# Charge and Aromatic Contacts in a Minibinder for a DUF2218 Domain-Containing Protein

The target was the DUF2218 domain-containing protein from *Corynebacterium*.

Target sequence: MLYSHALVLTQRPARYGKQMAAHFAHKLETSWDGEMGTLLFVGRGKDCDDPRFAYEGTAVVTMTCVEQGLDIVIDAPEELLSRFEGVVVRHLVRFGASEDLAVTFEQKQRAE

Starting binder sequence: MSEEEIREILRRLSREDLRRLADFLRRVNARGGGEELRARLRAMEDEWGEDRLTSFASYLYDEEERERDPRRRREIEALIRVIERFIRRVI

Here is the predicted structure of the unmutated complex.
Amino acid sequence: MLYSHALVLTQRPARYGKQMAAHFAHKLETSWDGEMGTLLFVGRGKDCDDPRFAYEGTAVVTMTCVEQGLDIVIDAPEELLSRFEGVVVRHLVRFGASEDLAVTFEQKQRAE
Amino acid sequence: MSEEEIREILRRLSREDLRRLADFLRRVNARGGGEELRARLRAMEDEWGEDRLTSFASYLYDEEERERDPRRRREIEALIRVIERFIRRVI
Repeated sequence: MLYSHALVLTQRPARYGKQMAAHFAHKLETSWDGEMGTLLFVGRGKDCDDPRFAYEGTAVVTMTCVEQGLDIVIDAPEELLSRFEGVVVRHLVRFGASEDLAVTFEQKQRAE
Repeated sequence: MSEEEIREILRRLSREDLRRLADFLRRVNARGGGEELRARLRAMEDEWGEDRLTSFASYLYDEEERERDPRRRREIEALIRVIERFIRRVI
């Protein structure tokens, strides 16, 4: 099963995890405990009139503070992985512009 | 701080001007000025656009992290919560 992974190198992973969770909290189910959290993206169907939700399926973004920075995993249907990579990259690059935060995803195969 | 001063700060985007604006908005929110704060945020959105308003929120997260005074840190966090509810484009 394919998933997306990024390790965002930073000395401030908790600061960015907090901002990510808070930024989406008014539209999505989110969690953040200071060291890890999730964003839950639930599609409302391709016919939804809000393009932010016009897809099928569910994506879960998991953010975890690790020694080198913020570890990010996206679990979603394969056809949605690139979409949510883009969402995460766009937001974190903007949030971390002051330190030129870089976010690079790799799609990996998960053992079942 | 007047609306004209706010517009001038928004055009310059200097660090010192951002600090002054952040202090002003923090104090407005801390004294219960919710309607005033919302009006100021709308003027900022009109002048900056939502992307720059989001960048201002990022500046506040940085200031919250650096702030050593617990009372001021809580006030910065409270301001951030209002701004995040105001920002509509999240995806």

Every structure and every binding outcome described here was computed from modelled complexes of the two proteins; none was measured.

## Helix 4 and the C-terminal tail

The first variant, Y61H/V90P/I91W, was superior to the starting design by the score and became the current lead. In the start, the binder's Tyr61, on helix 4, packed on the target's Gln19. In the tail after helix 5, Val90 made a backbone hydrogen bond to the target's His91, and the last residue, Ile91, packed only on Arg52. After the substitutions, His61 touched the target's Arg15 as well as Gln19. Pro90 kept the bond to His91, added a backbone bond to His23, and packed on His23, Phe24, His26 and Lys27. Trp91 reached seven target residues: Phe24, Lys27, Leu28, Phe41, Arg52, Phe53 and Val87. The larger aromatic surface at position 91 probably helped, although the three changes were not separated.

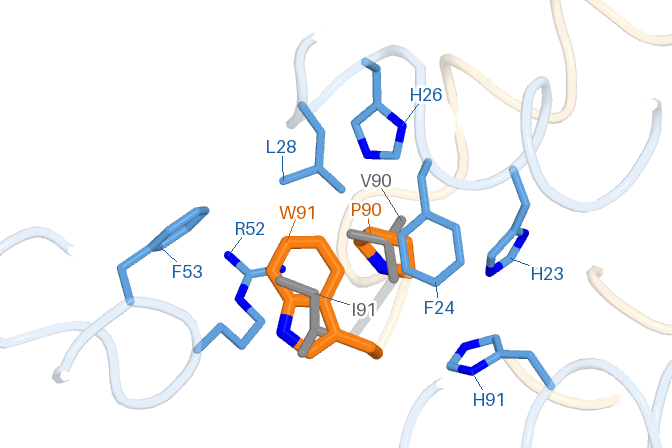
Close-up of I91W and V90P, with old side chains in gray, new ones in orange and the target's His23, Phe24, His26, Leu28, Arg52, Phe53 and His91 in blue. Each close-up shows one of several predicted models, with close polar atoms joined by dashes; the text goes by what most predictions agree on, which may be fewer bonds.

## Acidic side chains on helices 4 and 5

Against this lead, S58D/E64D/E77K was far inferior by the score, and none of its substitutions was kept. In the lead, the binder's Ser58 bonded to the target's Arg15 through its backbone and also to Gln19, while Glu64 and Glu77 both formed salt bridges with Lys18. The variant gave no dependable placement on the target, so its contacts cannot be read. Lys77 would have put a positive charge where Glu77 had met the target's Lys18, a likely penalty, but the other two changes may have contributed.

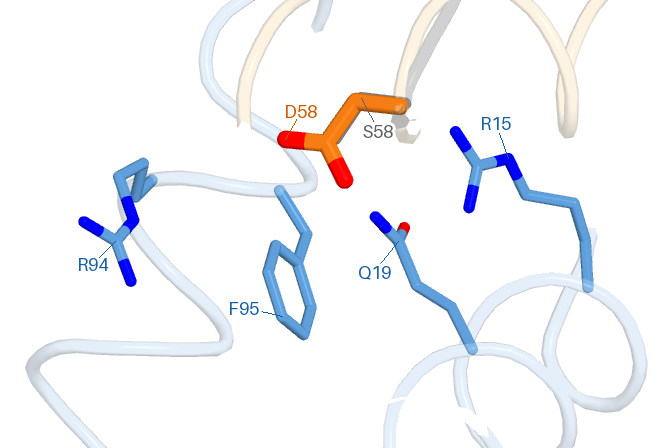
Close-up of S58D, laid onto the earlier design's pose, with the target's Arg15, Gln19, Arg94 and Phe95.

The variant E65D/I87Q was also far inferior by the score, and the current lead stood. Glu65, on helix 4, had paired with the target's Arg12 and packed on Arg15; Asp65 kept only the packing. Ile87, just past helix 5, had made a backbone hydrogen bond to His26, whereas Gln87 made only marginal contact with His23 and Lys27. The binder's Glu84 also lost its hydrogen bond to His23, while Thr54 gained packing on Phe95. Aspartate is shorter than glutamate, which may explain the lost Arg12 pairing; how much of the drop came from position 87 is unknown.

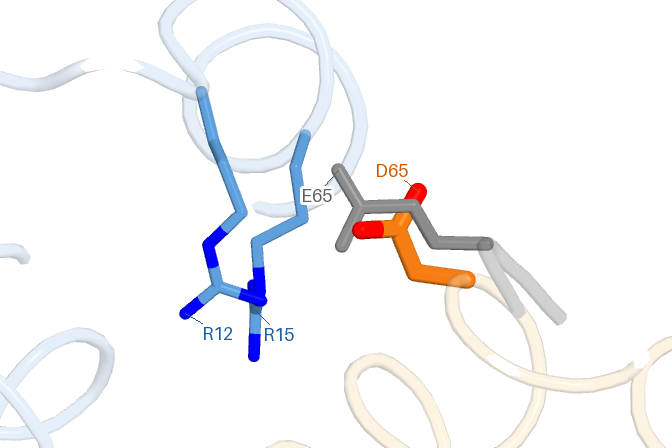
Close-up of E65D, with the target's Arg12 and Arg15.

With E77D/R85N, the score was level with that of the current lead, and the variant was not carried forward. Asp77 still formed the salt bridge with the target's Lys18, and Asn85 still packed on His26, as Arg85 had. Backbone hydrogen bonds from the binder's Glu84 and Ile87 to His26 disappeared, without a visible cost in the score. The retained negative charge at position 77 is a reasonable explanation for the tolerance.

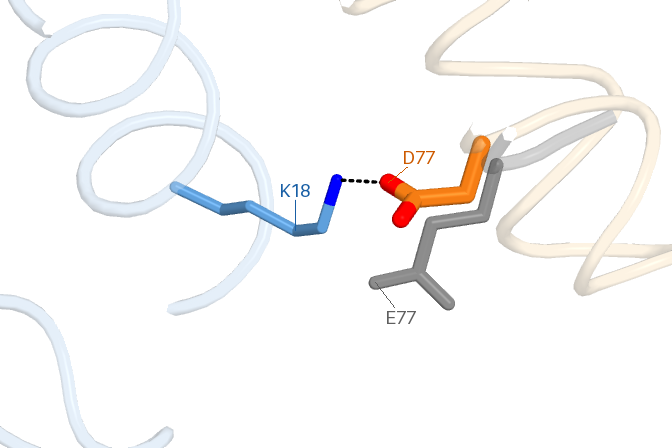
Close-up of E77D, with the target's Lys18.

## The aromatic tail and the end of helix 5

The variant H61D/W91F proved far inferior by the score and was set aside. The lead's His61 packed on the target's Arg15 and Gln19, and Trp91 filled the site around Phe24, Leu28, Phe41 and Phe53. No trustworthy pose emerged for the variant, so it is unclear which contacts survived. Phenylalanine is aromatic but smaller than tryptophan, and may have filled this site less well; the change at position 61 prevents a firm assignment.

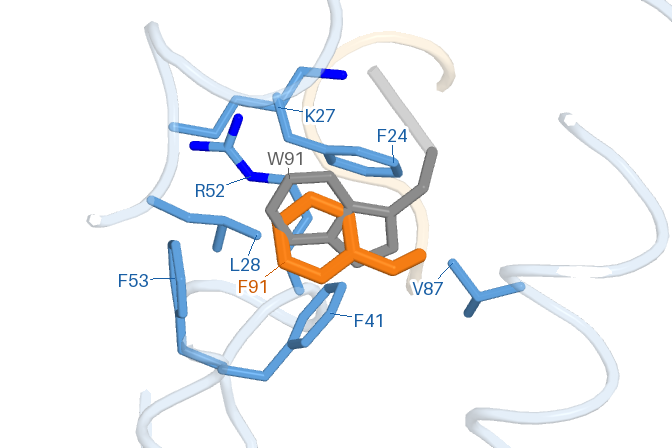
Close-up of W91F, with the target's Phe24, Lys27, Leu28, Phe41, Arg52, Phe53 and Val87.

By the score, E84Q/R89F was inferior to the current lead, which remained in place. Glu84, near the end of helix 5, had packed on the target's Ala22 and His23, hydrogen-bonded to His23, and made a backbone bond to His26. Gln84 kept only the Ala22 contact. Arg89 had lain at the edge of Arg52, and Phe89 found no lasting partner. Nearby, Ile87 exchanged its backbone bond to His26 for packing on His23, Pro90 lost its backbone bond to His23 and its contact with Phe24, and Thr54 gained packing on Phe95. Losing the negative charge beside His23 may have mattered, but the two substitutions were not tested apart.

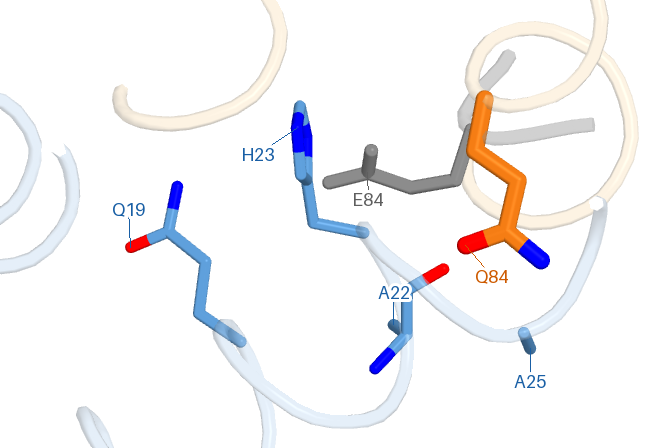
Close-up of E84Q, with the target's Gln19, Ala22, His23 and Ala25.

## Charged positions facing the target's basic surface

The variant E65K/R88L was far inferior by the score, so Glu65 and Arg88 were retained. Glu65 had formed a salt bridge with the target's Arg12 and packed on Arg15, and Arg88, in the tail, had made a backbone hydrogen bond to Arg52. The model did not settle on a reliable complex. Lys65 would have brought a positive charge towards two arginines, so repulsion is a likely contributor; the effect of Leu88 remains unknown.

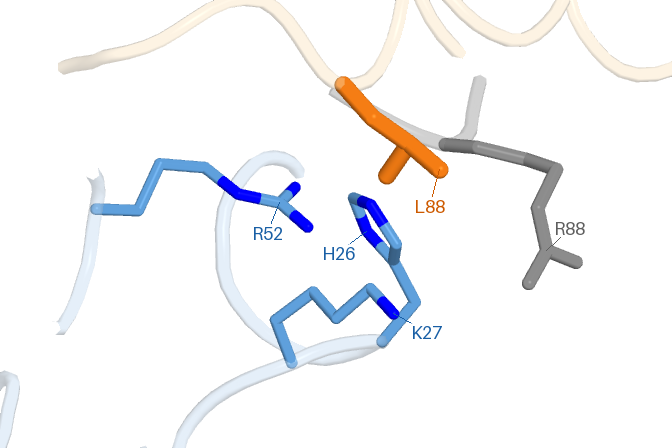
Close-up of R88L, with the target's His26, Lys27 and Arg52.

For S58K/E64D/E77R, the result was again far inferior by the score, and the lead was unchanged. These are the helix 4 and helix 5 positions that had bonded to the target's Arg15 and Gln19 and paired with Lys18. The predicted placement was too uncertain to show any replacement contacts. Lys58 and Arg77 both added positive charge near basic target residues, which plausibly disfavored binding in the model, though the shorter Asp64 was present too.

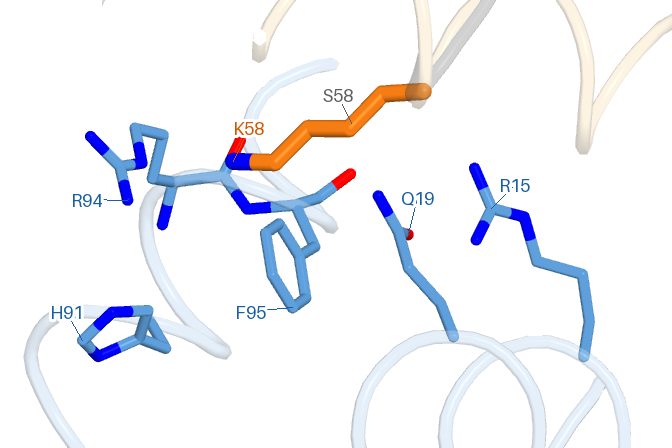
Close-up of S58K, laid onto the earlier design's pose, with the target's Arg15, Gln19, His91, Arg94 and Phe95.

The variant E64M/R85D/I87P fell far below the current lead by the score and was not adopted. It altered Glu64, which paired with the target's Lys18; Arg85, which packed on His26; and Ile87, whose backbone bonded to His26. The variant's interface could not be modelled with confidence. Methionine carries no charge and cannot form the salt bridge with Lys18, which may be part of the reason, but three simultaneous changes leave the cause open.

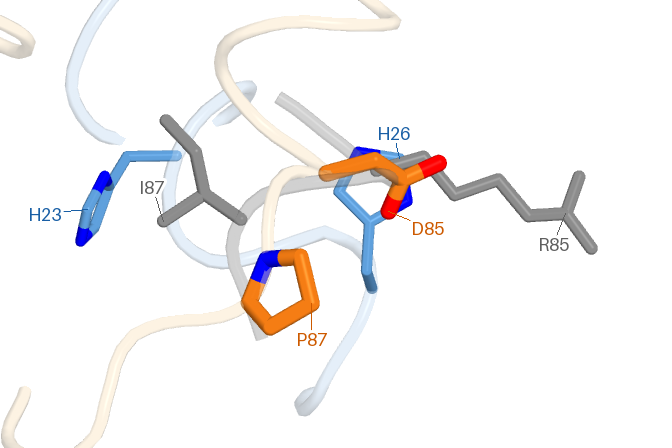
Close-up of I87P and R85D, with the target's His23 and His26.

## The tail beside His23 and the aromatic site

The variant E84H/P90S was inferior by the score, and both original residues stayed. His84 still packed on the target's Ala22 and His23, but the hydrogen bond to His23 and the backbone bond to His26 were gone. Pro90 had made backbone bonds to His23 and His91 and packed on four residues; Ser90 only skirted His23, Lys27 and Arg52. Ile87 lost its backbone bond to His26 and Trp91 its contact with Val87, while Thr54 gained packing on Phe95. Serine's smaller side chain may account for some of the lost packing, but the shares of positions 84 and 90 cannot be divided.

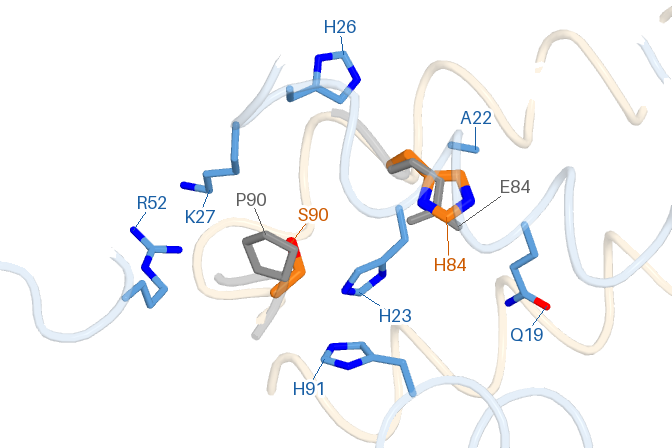
Close-up of P90S and E84H, with the target's Gln19, Ala22, His23, His26, Lys27, Arg52 and His91.

Next, R40F/H61Y/W91P was far inferior by the score and left the current lead in place. Arg40, on helix 3, had no steady target contact. Tyr61 restored the starting residue, which had packed on the target's Gln19, while Pro91 replaced the tryptophan that had touched seven target residues. The resulting pose was too uncertain to interpret. Loss of the large aromatic group is a probable factor, though not an isolated one.

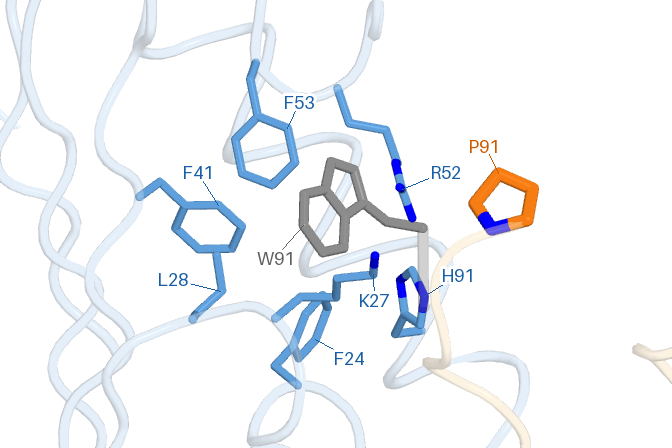
Close-up of W91P, laid onto the earlier design's pose, with the target's Phe24, Lys27, Leu28, Phe41, Arg52, Phe53 and His91.

A far inferior score also followed from E64R/R88G, and neither substitution was kept. Glu64 had paired with the target's Lys18, and Arg88 had contributed a backbone bond to Arg52. Confidence in the modelled interface was lost. Arg64 would have set positive charge against Lys18, a plausible source of repulsion, while the added flexibility of Gly88 cannot be excluded as a cause.

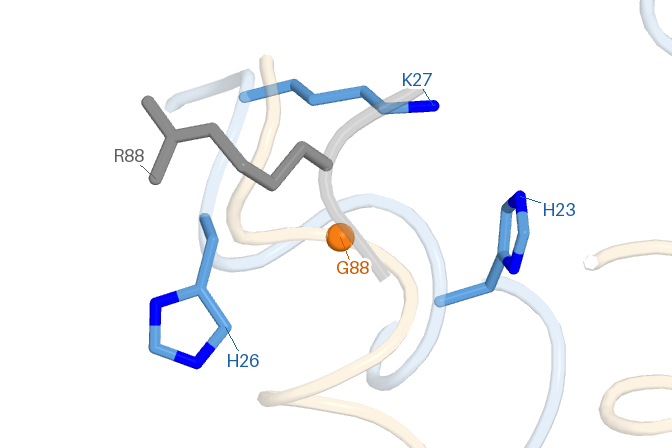
Close-up of R88G, with the target's His23, His26 and Lys27.

The variant D62V/P90H/W91H was likewise far inferior by the score, and the lead persisted. Asp62, on helix 4, had formed salt bridges with the target's Arg12 and Arg15; Pro90 and Trp91 had supplied the tail's broad contacts. With the binder's position unresolved, no new contacts can be described. Uncharged Val62 could not have replaced the salt bridges, a likely loss, but the two tail changes may have been equally important.

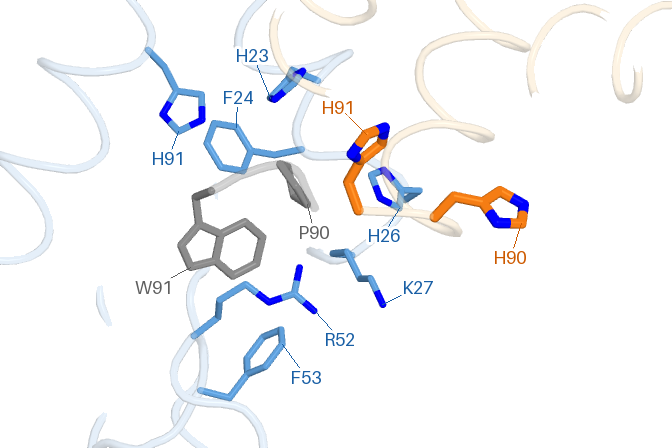
Close-up of W91H and P90H, laid onto the earlier design's pose, with the target's His23, Phe24, His26, Lys27, Arg52, Phe53 and His91.

## Helix 4 near Arg94

The variant S55D/R88K was superior to the current lead by the score, and both substitutions were carried forward. Ser55, on helix 4, had made no steady contact; Asp55 formed a salt bridge with the target's Arg94. At position 88, the backbone bond to Arg52 was lost, and Lys88 lay only loosely near His26, Lys27 and Arg52. The new pairing of opposite charges probably outweighed that loss, although the substitutions were not scored separately.

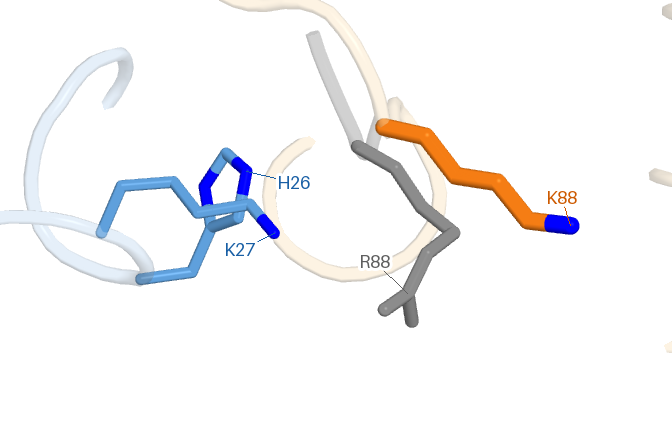
Close-up of R88K, with the target's His26 and Lys27.

## Positions away from the contact surface

The variant L10M/E50D was superior by the score and became the current lead, keeping the earlier gains. Neither position, on helix 1 and helix 4 respectively, touched the target steadily before or after the change. The contacts therefore do not explain the result.

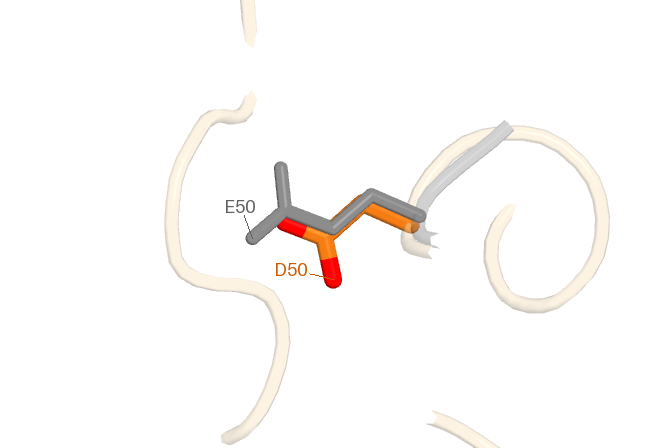
Close-up of E50D, with no target residue near enough to be drawn.

Compared with this lead, L13M/V28L/R89P was level by the score and was not adopted. Positions 13 and 28 had no steady target contact with either residue. Pro89 packed on the target's His23, where Arg89 had only grazed Arg52. This new contact brought no evident predicted benefit, and the contacts do not show why.

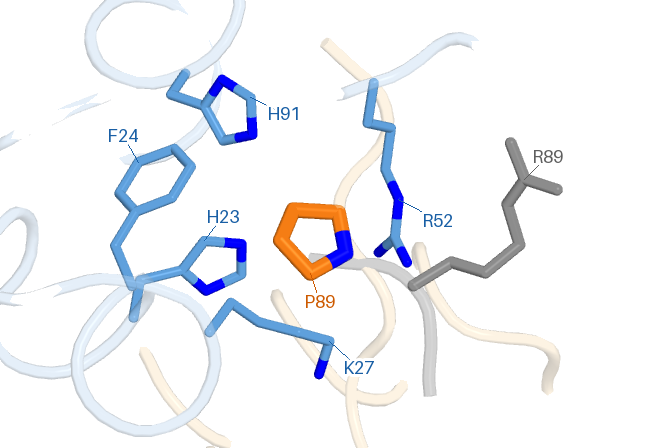
Close-up of R89P, with the target's His23, Phe24, Lys27, Arg52 and His91.

The variant G33R/D69N also scored on a par with the current lead, which was retained. Both positions lay in binder loops and lacked steady target contacts before and after substitution. That absence is consistent with the unchanged score, though distance alone does not guarantee neutrality.

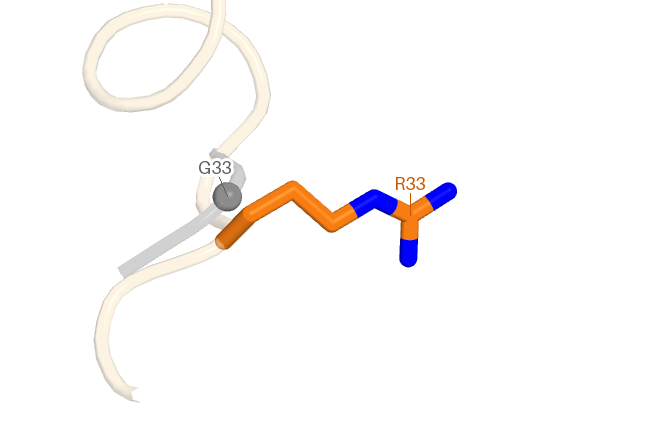
Close-up of G33R, with no target residue near enough to be drawn.

## The assembled interface and what the target favors

The best design overall was the lead carrying Y61H/V90P/I91W, S55D/R88K and L10M/E50D. It was far superior to the start by the score, with a confidently predicted interface.

Final binder sequence: MSEEEIREIMRRLSREDLRRLADFLRRVNARGGGEELRARLRAMEDEWGDDRLTDFASYLHDEEERERDPRRRREIEALIRVIERFIKRPW

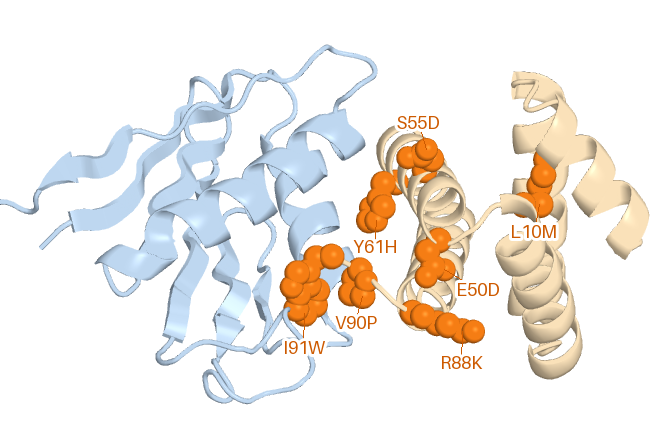
The whole final complex, with the target in pale blue, the binder in pale orange and the side chains that differ from the start as orange spheres.

The predictions favor a binder that presents acidic side chains to this target's basic surface. In the final model, Asp62 and Glu65 paired with the target's Arg12, Asp62 also with Arg15, Glu64 and Glu77 with Lys18, and Asp55 with Arg94. Position 77 accepted aspartate as well as glutamate, whereas variants with a positive residue there scored far worse. Positive residues at 64 or 65 also accompanied large losses, always alongside another change. Shortening Glu65 is best avoided too, though that evidence is shared with position 87.

At the tail, the predictions favor tryptophan at position 91, among the target's Phe24, Leu28, Phe41 and Phe53. Phenylalanine, proline and histidine all appeared there in far weaker-scoring variants, but never alone. Proline at 90 and glutamate at 84 suited the area around His23; their replacements scored worse, again only in combination. Ser58, bonded to Arg15 and Gln19, is best left as it is, since both variants that changed it failed to give a confident complex.

Histidine at 61 belonged to the best design, but its separate value is unproven. Nor can every gain be read from the interface: L10M/E50D improved the prediction without touching the target.